# Interface changes in an antibody Fv against a catalase-related protein

## The starting interface

The starting design is an antibody Fv modelled against a mostly helical surface of the catalase-related immune-responsive protein from Pseudomonadota. All structures, and all gains, losses and neutral effects, are computed rather than measured.

Target: MWQQPGDLFRKMNAAQTQALFDNTARQVGQASKHIQERHVANCSKADPAYGKGVAEALARFAAGKL

Starting design: VH: EVQLVESGGGLVKPGGSLKLSCAASGFTFSDYSMSWVRQTPEKRLELVAHISYLYDMIYYPDTVKGRFTISRDNAKNTLYLQMSSLKSEDTAMYYCTREDKETYTFAYWGQGTTLTVSS VL: DIVMTQSHKFMSTSVGDRVSITCKASQDIEDDLAWYQQRPGQSPKLLIYSASSRHTGVPDRFTGSGSGTDFTFTISSVQAEDLAVYYCQQDDDYPDTFGGGTKLEIK

Predicted complex (target, then binder):
């Protein structure tokens, strides 16, 4: 499962990856800290850049910048 | 053996600032999520800050958001809590905790350090 | 915030008795519940995680049960060293919240 999301992620252009990060943060950013951390960990297993991008978008969501 | 030792507590006037430290040993510090949990004089336990091992993701409850800052220095194996705009309701014993990787619980606690906010 | 309610602030018991402490969550938290013991002058100590699993080194007289909203912590045969305050804590939804505590007094 994680390998397939990583393959799709790596085919995305910069605009697609930014939209993925921001949309993921809007969906997950209202959830508990445990759920957010678990989701970021799963994204990181698929690709480290995916995990990092989602984590940074969650920080922007928490700051009200999404 | 896992050890967590808090320091930096004291007496502060309302509106003041104070920085707590937690010296960690007995584990690879950077691999673990860490939290600050406080116990009020009424003996209530409250999570006040959390920092994840994963990209240092940080969480605060609304009661301290904007006033407290958690940070860690992985080179010094030290967790910090910078507190500002202190209020009397911040008076408590402050514990450093380490999250268990498999259970996500507060499995390890320090001895605590006391903050008193009083005129 | 999920409110965790321990209905009894105090309970009195004797060595050898069975005692049960309850905890209710304001919403379904599945089995995302832990129990902590705090002896006088000490920091809290994890006893039970995931509602029913004992943490390493915890004696088998300490058990936990329940799921959803209703949870029970039981000491099957109370010993003198069990004088402490017992807290439940949920980790299902942020912020993690604790019950108000139940102080167990030994006659």
């Amino acid at each position: 499962m994680w390998q397939q999301p990583g393959d799709l992620f790596r085919k995305m252009n910069a605009a697609q990856t930014q939209a993925l990060f921001d949309n993921t943060a809007r969906q997950v950013g209202q959830a508990s800290k445990h759920i957010q951390e678990r989701h970021v960990a799963n994204c990181s297993k698929a690709d480290p850049a995916y995990g990092k991008g989602v984590a940074e978008a969650l920080a922007r969501f928490a700051a009200g910048k999404l | 053996e896992v050890q967590l030792v808090e320091s930096g507590g004291g007496l502060v006037k309302p509106g003041g600032s104070l920085k707590l430290s937690c010296a960690a040993s007995g584990f690879t510090f950077s691999d673990y999520s860490m939290s600050w949990v406080r116990q009020t004089p009424e003996k209530r336990l409250e999570l006040v800050a959390h920092i994840s091992y994963l990209y240092d993701m940080i969480y605060y409850p609304d009661t301290v958001k904007g006033r407290f800052t958690i940070s860690r220095d992985n080179a010094k194996n030290t967790l910090y809590l910078q507190m500002s705009s202190l209020k009397s309701e911040d008076t408590a014993m402050y514990y450093c905790t380490r999250e268990d990787k498999e259970t996500y619980t507060f499995a390890y606690w320090g001895q605590g350090t006391t903050l008193t906010v009083s005129s | 915030d999920i409110v965790m309610t321990q209905s009894h602030k105090f309970m009195s018991t004797s060595v050898g008795d069975r005692v049960s402490i309850t905890c209710k969550a304001s919403q379904d938290i599945e089995d995302d519940l832990a129990w902590y013991q705090q002896r006088p002058g000490q920091s809290p100590k994890l006893l039970i995680y995931s509602a029913s699993s004992r943490h390493t080194g915890v004696p088998d007289r300490f058990t936990g049960s329940g799921s959803g909203t209703d949870f029970t912590f039981t000491i099957s045969s109370v010993q003198a060293e069990d004088l402490a305050v017992y807290y439940c804590q949920q980790d299902d939804d942020y912020p993690d919240t604790f019950g108000g505590g139940t102080k167990l007094e030994i006659k």

Numbering runs sequentially along each chain, not by an antibody scheme. Heavy-chain Leu54, Tyr55 and Met57 cover the area around target Val40. Target Lys33 forms a salt bridge with light-chain Asp96, while target Glu37 hydrogen-bonds to heavy-chain His50 and lies near the like-charged heavy-chain Glu99. Each step applies swaps to the template, the best design so far, and is judged against it.

## CDR-H2 and the surroundings of target Lys33 and His34

In step 1, our model suggests that heavy-chain S52F/Y55N with light-chain D91W hinders recognition of the target. In the template, heavy-chain Tyr55 lies against target Val40, Gly51, Lys52 and Ala55 and hydrogen-bonds to Ser44 and the Pro48 backbone. Asparagine probably cannot span that patch, and the new rings may crowd target Glu37 and His34. No reliable pose emerges to confirm either idea, and the template stays.

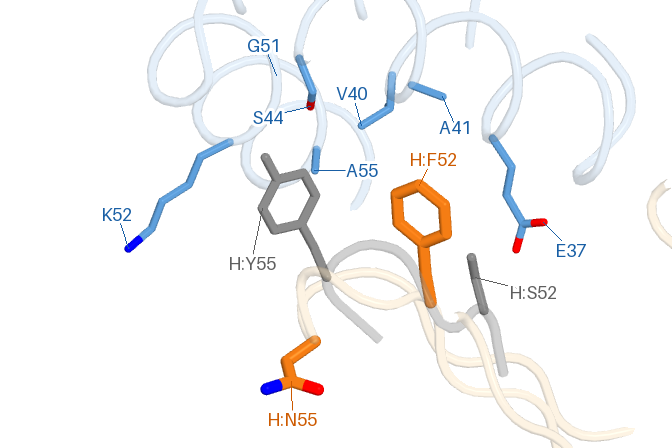
Heavy-chain S52F/Y55N is shown near target Glu37, Val40 and Ser44, with old side chains gray, new ones orange and target residues blue. Only one of the repeated predictions is pictured each time, with dashes for its possible hydrogen bonds; only those that persist from model to model count as bonds in the text.

Adding heavy-chain S52D and light-chain Y94R in step 2 should make binding weaker, and neither is kept. The variant cannot be placed with confidence, but repulsion is plausible: aspartate replaces a serine beside target Glu37, and arginine replaces a ring resting on target Lys33.

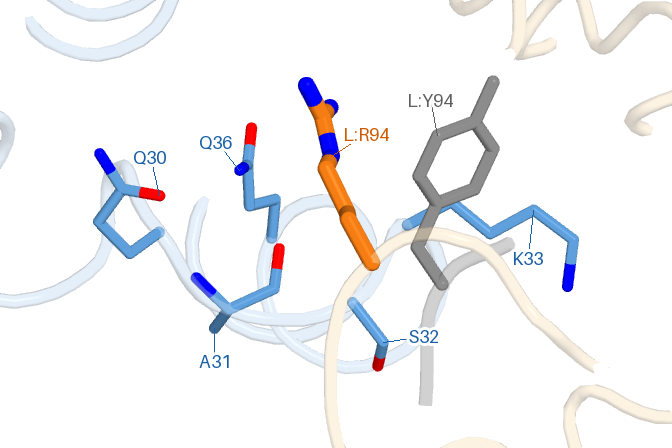
Light-chain Y94R is shown with target Ser32, Lys33 and Gln36.

Step 3 flags heavy-chain Y104R as possibly neutral for predicted affinity. Arginine rests on target His34 as tyrosine does, although light-chain Asp91 loses its contact there. The long side chain may stand in for the ring, and the template is unchanged.

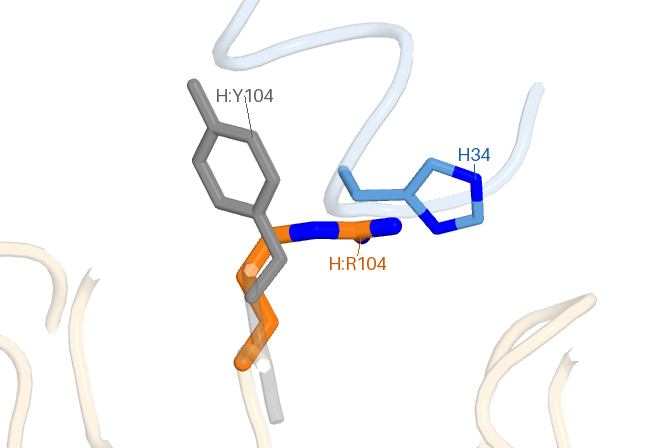
Heavy-chain Y104R is shown with target His34.

Step 4 introduces heavy-chain H50E/M57L, and the predicted hold on the target is looser. The swaps replace a histidine contacting target Lys33 and Glu37 and a methionine covering target Val40 and Ala55. Glutamate may repel Glu37, but without a dependable pose the cause is uncertain. Both are dropped.

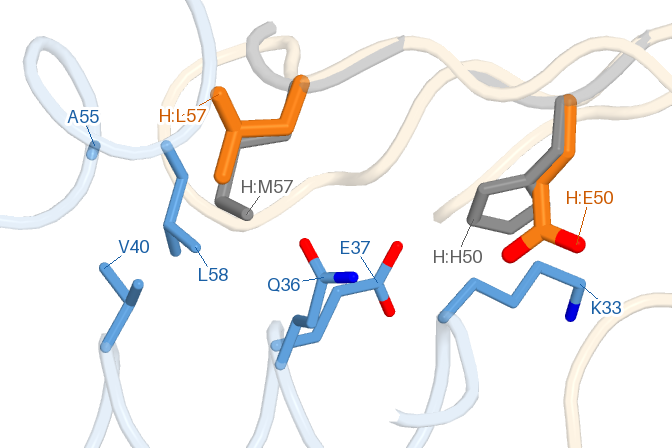
Heavy-chain H50E/M57L is laid onto the earlier pose, with target Lys33, Glu37, Val40 and Ala55.

## CDR-L3 beside target Ser32

Step 5 examines heavy-chain I58Q with light-chain D92N, and computed binding is essentially unaffected. Neither residue at heavy-chain position 58 touches the target steadily. Light-chain Asn92 only grazes target Ser32, giving up a backbone hydrogen bond at little apparent cost. The template stays.

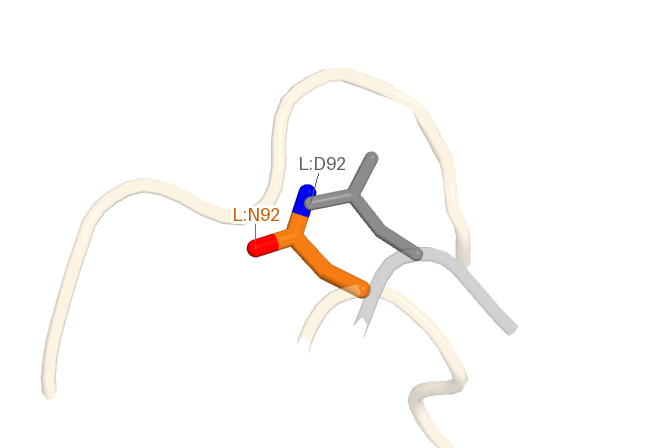
Light-chain D92N is shown, with no target residue close enough to draw.

Following light-chain D93S in step 6, the complex is predicted to be more stable. Aspartate leans on target Ser32, whereas serine only brushes Gln30, Ala31 and Ser32. Light-chain Asp92 loses its bond to target Ser32, and light-chain Tyr94 leaves target Lys33. In exchange, heavy-chain Ser33 and Tyr59 hydrogen-bond to target Glu37 and Gln36 respectively, and heavy-chain Phe106 meets target Lys33. A smaller, neutral residue may let the heavy chain settle more favorably. This variant becomes the template.

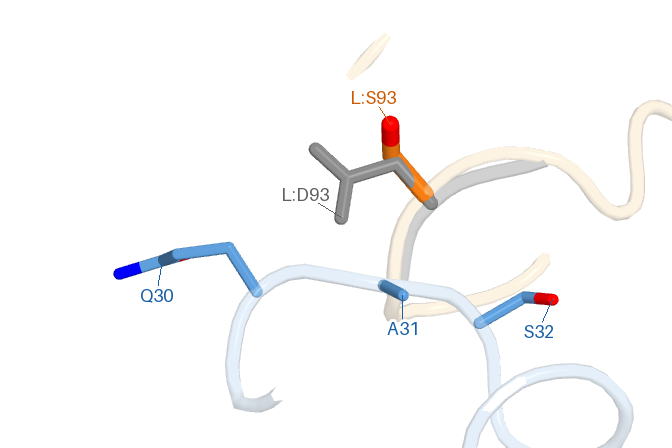
Light-chain D93S is shown with target Gln30, Ala31 and Ser32, the old binder laid onto the new pose.

## Heavy-chain position 57 and the helix around target Ala55

In step 7, our model suggests that heavy-chain M57V/I58Q/Y104F enhances recognition. The pose shifts: methionine covers target Glu37, Val40 and Ala55, whereas valine sits on Ala55 and Glu56. Heavy-chain Gln58 skims target Ala59, and heavy-chain Phe104 extends its position's reach from target His34 to Lys33 and Glu37.

Heavy-chain Tyr59 now lies on target Ala59 and Ala62, and light-chain Asp92 bonds backbone to backbone with target Lys33. These gains appear to outweigh two lost hydrogen bonds to target Glu37 and the lost packing of heavy-chain His50. No single swap can be credited, and all three enter the template.

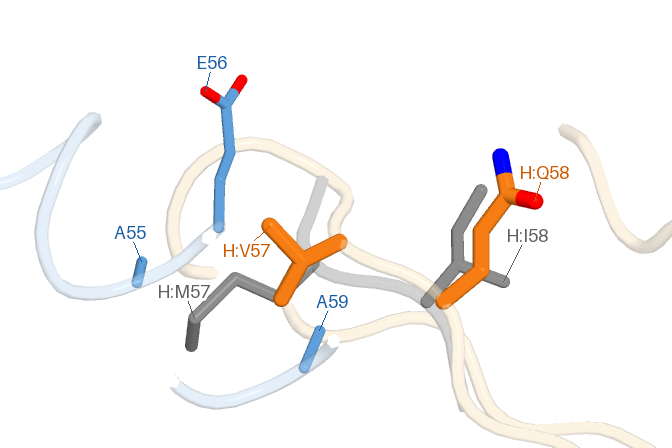
Heavy-chain M57V/I58Q is shown with target Ala55, Glu56 and Ala59, the old binder laid onto the new pose.

Adding heavy-chain V57M and light-chain D96E in step 8 should make binding much weaker. Methionine keeps contact with target Ala55 but not Glu56. Glutamate retains the salt bridge to target Lys33 and adds contacts with its backbone and with Ser32. The pose shifts, restoring hydrogen bonds to target Glu37 but taking heavy-chain Tyr59 off both alanines and heavy-chain Phe104 off target Lys33. The longer side chains may disturb that packing, and neither is kept.

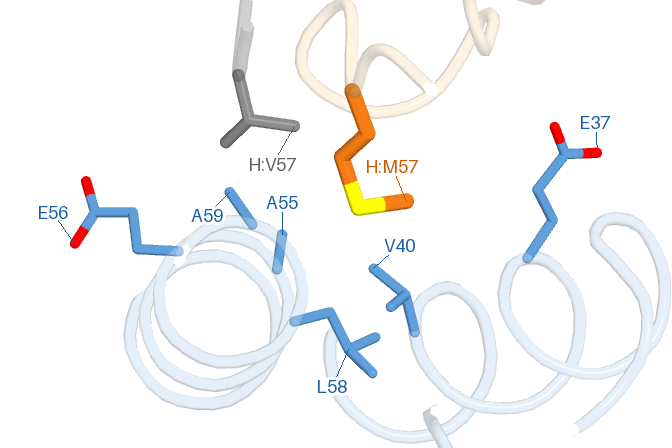
Heavy-chain V57M is shown with target Val40, Ala55, Glu56 and Ala59.

Step 9 flags heavy-chain V57H with light-chain D92Y for a large predicted loss of affinity. Both positions keep their contacts, and light-chain Asp91 gains hydrogen bonds to target His34. However, heavy-chain Tyr53 leaves target Glu37, and heavy-chain Tyr59 again leaves the alanines, perhaps because histidine is bulkier than valine. The template stays.

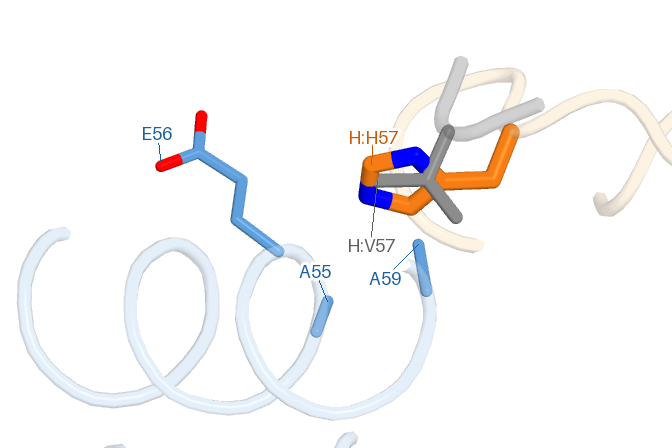
Heavy-chain V57H is shown with target Ala55, Glu56 and Ala59.

## Charged and polar partners of target Lys33, His34 and Glu37

Step 10 introduces heavy-chain S52T/Y53K, and the predicted hold is tighter. Heavy-chain position 52 makes no steady contact before or after, while lysine replaces the tyrosine's packing against target Glu37 with a salt bridge. Heavy-chain Leu54 loses touch with target Glu37 and Val40. Charge pairing is the likely benefit, although it is not tested alone. Both swaps join the template.

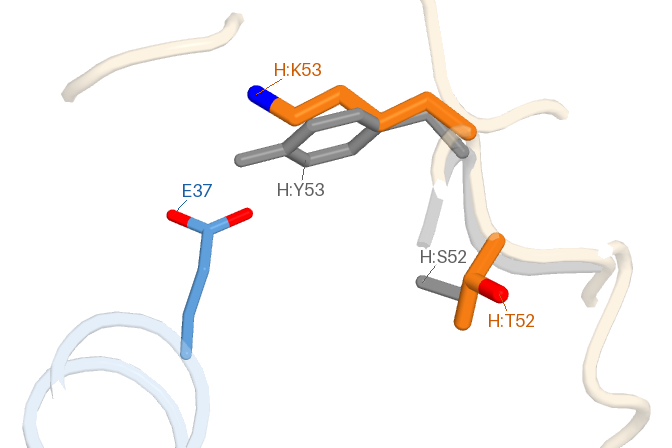
Heavy-chain S52T/Y53K is shown with target Glu37.

Step 11 examines heavy-chain Y59F/E99N with light-chain D32T, and computed binding is greatly diminished. Asparagine cannot keep the glutamate's salt bridge to target Lys33, phenylalanine holds target Ala62 but not Ala59, and threonine loses faint contacts with target Ser32 and His34. The bridge from heavy-chain Lys53 to target Glu37 also disappears. Losing two charge pairs probably matters, and the template is unchanged.

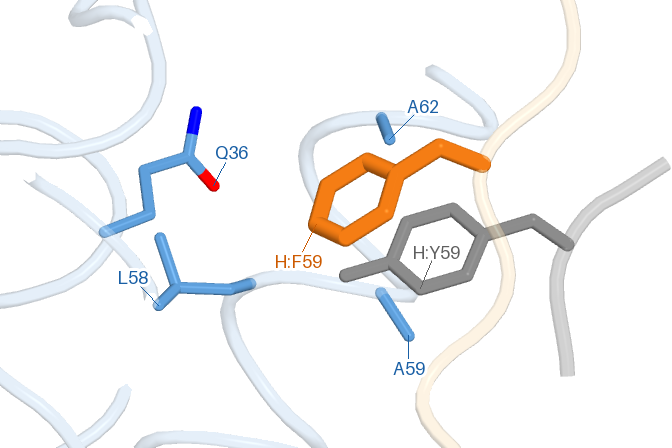
Heavy-chain Y59F is shown with target Gln36, Leu58, Ala59 and Ala62.

Following light-chain D91S/D92H in step 12, the modelled complex is more stable. Serine still grazes target Lys33, and histidine preserves the packing on target Ser32 and the backbone bond with Lys33. Target His34 trades a hydrogen bond from the heavy-chain Glu102 backbone for one from light-chain Asp32. The contacts do not clearly explain the gain, though removing two charges from an acidic loop may help. Both swaps are carried forward.

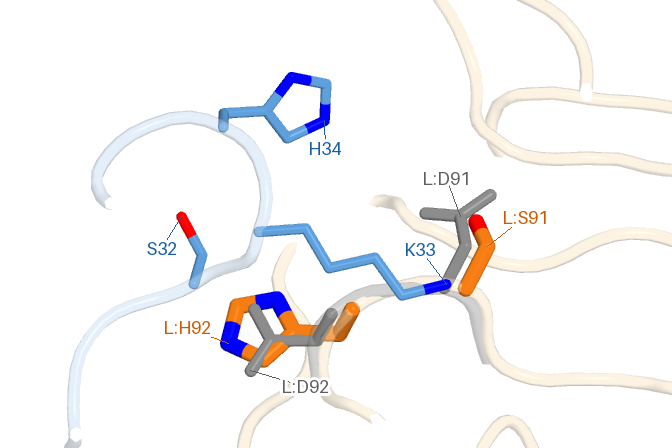
Light-chain D91S/D92H is shown with target Ser32, Lys33 and His34.

In step 13, our model suggests that heavy-chain F104Y with light-chain S91W hinders recognition. Tyrosine keeps the ring's contacts and adds a hydrogen bond to target Glu37, but that glutamate loses its bridge to heavy-chain Lys53 and lies near heavy-chain Glu99. Tryptophan only grazes target Lys33, as serine does, and light-chain Asp32 loses its bond to target His34. The hydroxyl may compete with the lysine, or tryptophan may displace its neighbors. Neither is kept.

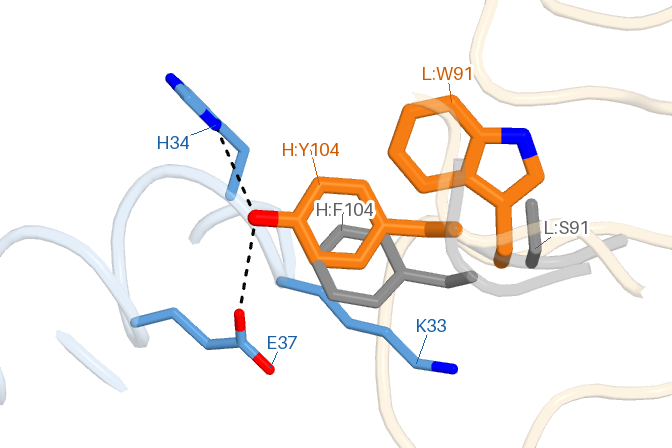
Heavy-chain F104Y and light-chain S91W are shown with target Lys33, His34 and Glu37.

## The flanks at target Ala59 and Ser32

Adding heavy-chain Q58M in step 14 should leave binding about the same. Both side chains only skim target Ala59, which may explain the tolerance. The template keeps glutamine.

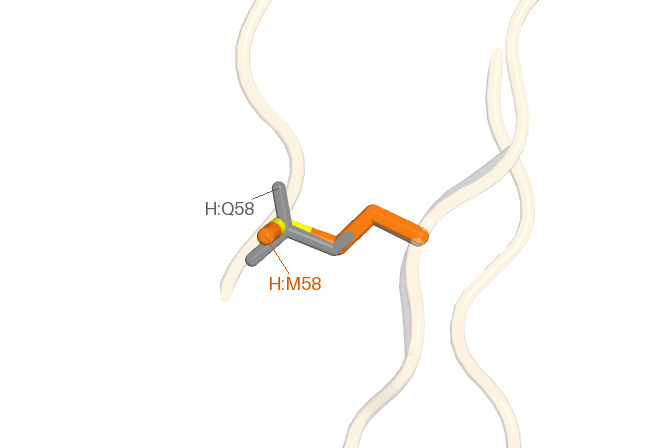
Heavy-chain Q58M is shown, with no target residue near enough to draw.

Step 15 flags heavy-chain Y59R with light-chain D32E/S93T for a predicted loss of affinity. Arginine exchanges packing on target Ala59 and Ala62 for a hydrogen bond to Gln36. Glutamate keeps the bond to target His34, and threonine makes only glancing contact. Although heavy-chain Val57 now reaches target Ala59, the small nonpolar alanines probably suit a flat ring better than a charged side chain. The template stays.

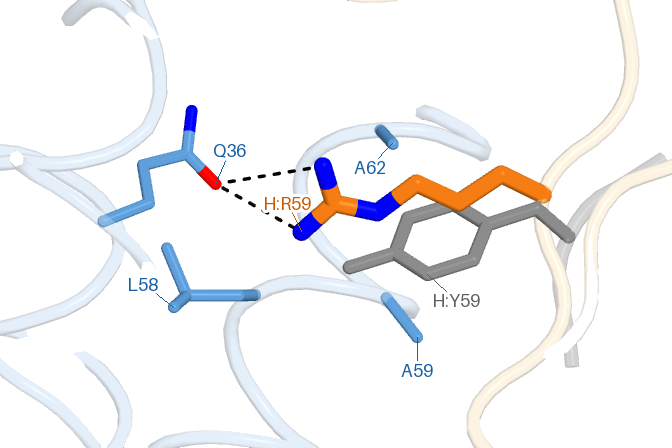
Heavy-chain Y59R is shown with target Gln36, Leu58, Ala59 and Ala62.

Step 16 introduces light-chain H92N, and the predicted hold is neither tighter nor looser. Packing on target Ser32 is lost, but the backbone bond with target Lys33 persists, suggesting that the main chain matters more here. Histidine is retained.

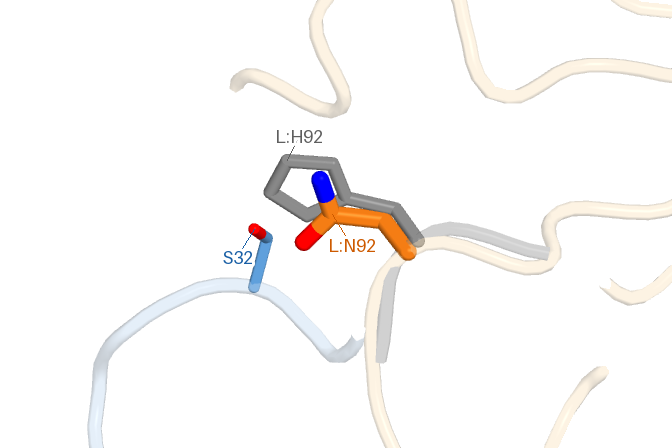
Light-chain H92N is shown with target Ser32.

## The whole interface

The best design is the template from step 12, which is predicted to bind far better than the start and has a confidently modelled interface. It carries heavy-chain S52T/Y53K/M57V/I58Q/Y104F and light-chain D91S/D92H/D93S.

Final design: VH: EVQLVESGGGLVKPGGSLKLSCAASGFTFSDYSMSWVRQTPEKRLELVAHITKLYDVQYYPDTVKGRFTISRDNAKNTLYLQMSSLKSEDTAMYYCTREDKETFTFAYWGQGTTLTVSS VL: DIVMTQSHKFMSTSVGDRVSITCKASQDIEDDLAWYQQRPGQSPKLLIYSASSRHTGVPDRFTGSGSGTDFTFTISSVQAEDLAVYYCQQSHSYPDTFGGGTKLEIK

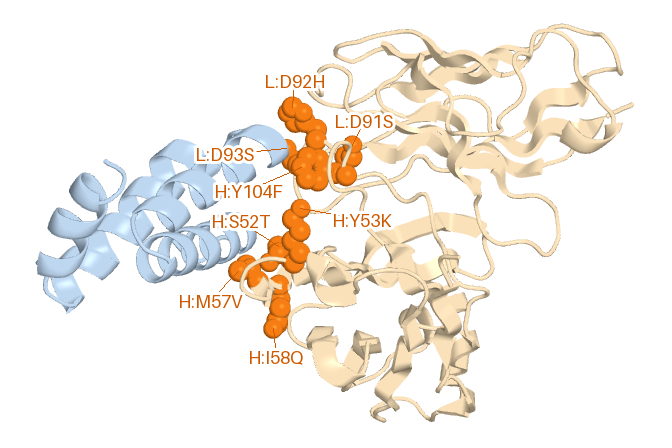
The final complex is shown with the target pale blue, the binder pale orange and side chains that differ from the start as orange spheres.

The predictions favor complementary charges around the target's Lys33 and Glu37: heavy-chain Glu99 and light-chain Asp96 for the lysine, and heavy-chain Lys53 for the glutamate. Heavy-chain Phe104 lays a nonpolar ring across both and target His34. Light-chain Asp32 bonds to that histidine, while light-chain Tyr94 and the backbone of light-chain position 92 also hold target Lys33.

In CDR-H2, the predictions favor Tyr55 for its ring and hydrogen bonds, compact Val57 against target Ala55 and Glu56, and Tyr59 over target Ala59 and Ala62. Small, neutral residues suit light-chain positions 91 and 93. The warnings come from combined swaps and are less certain, but they argue against acids near target Glu37, larger residues in place of heavy-chain Val57, tryptophan at light-chain position 91, and hydrogen bonds gained at the expense of a salt bridge or the alanine packing.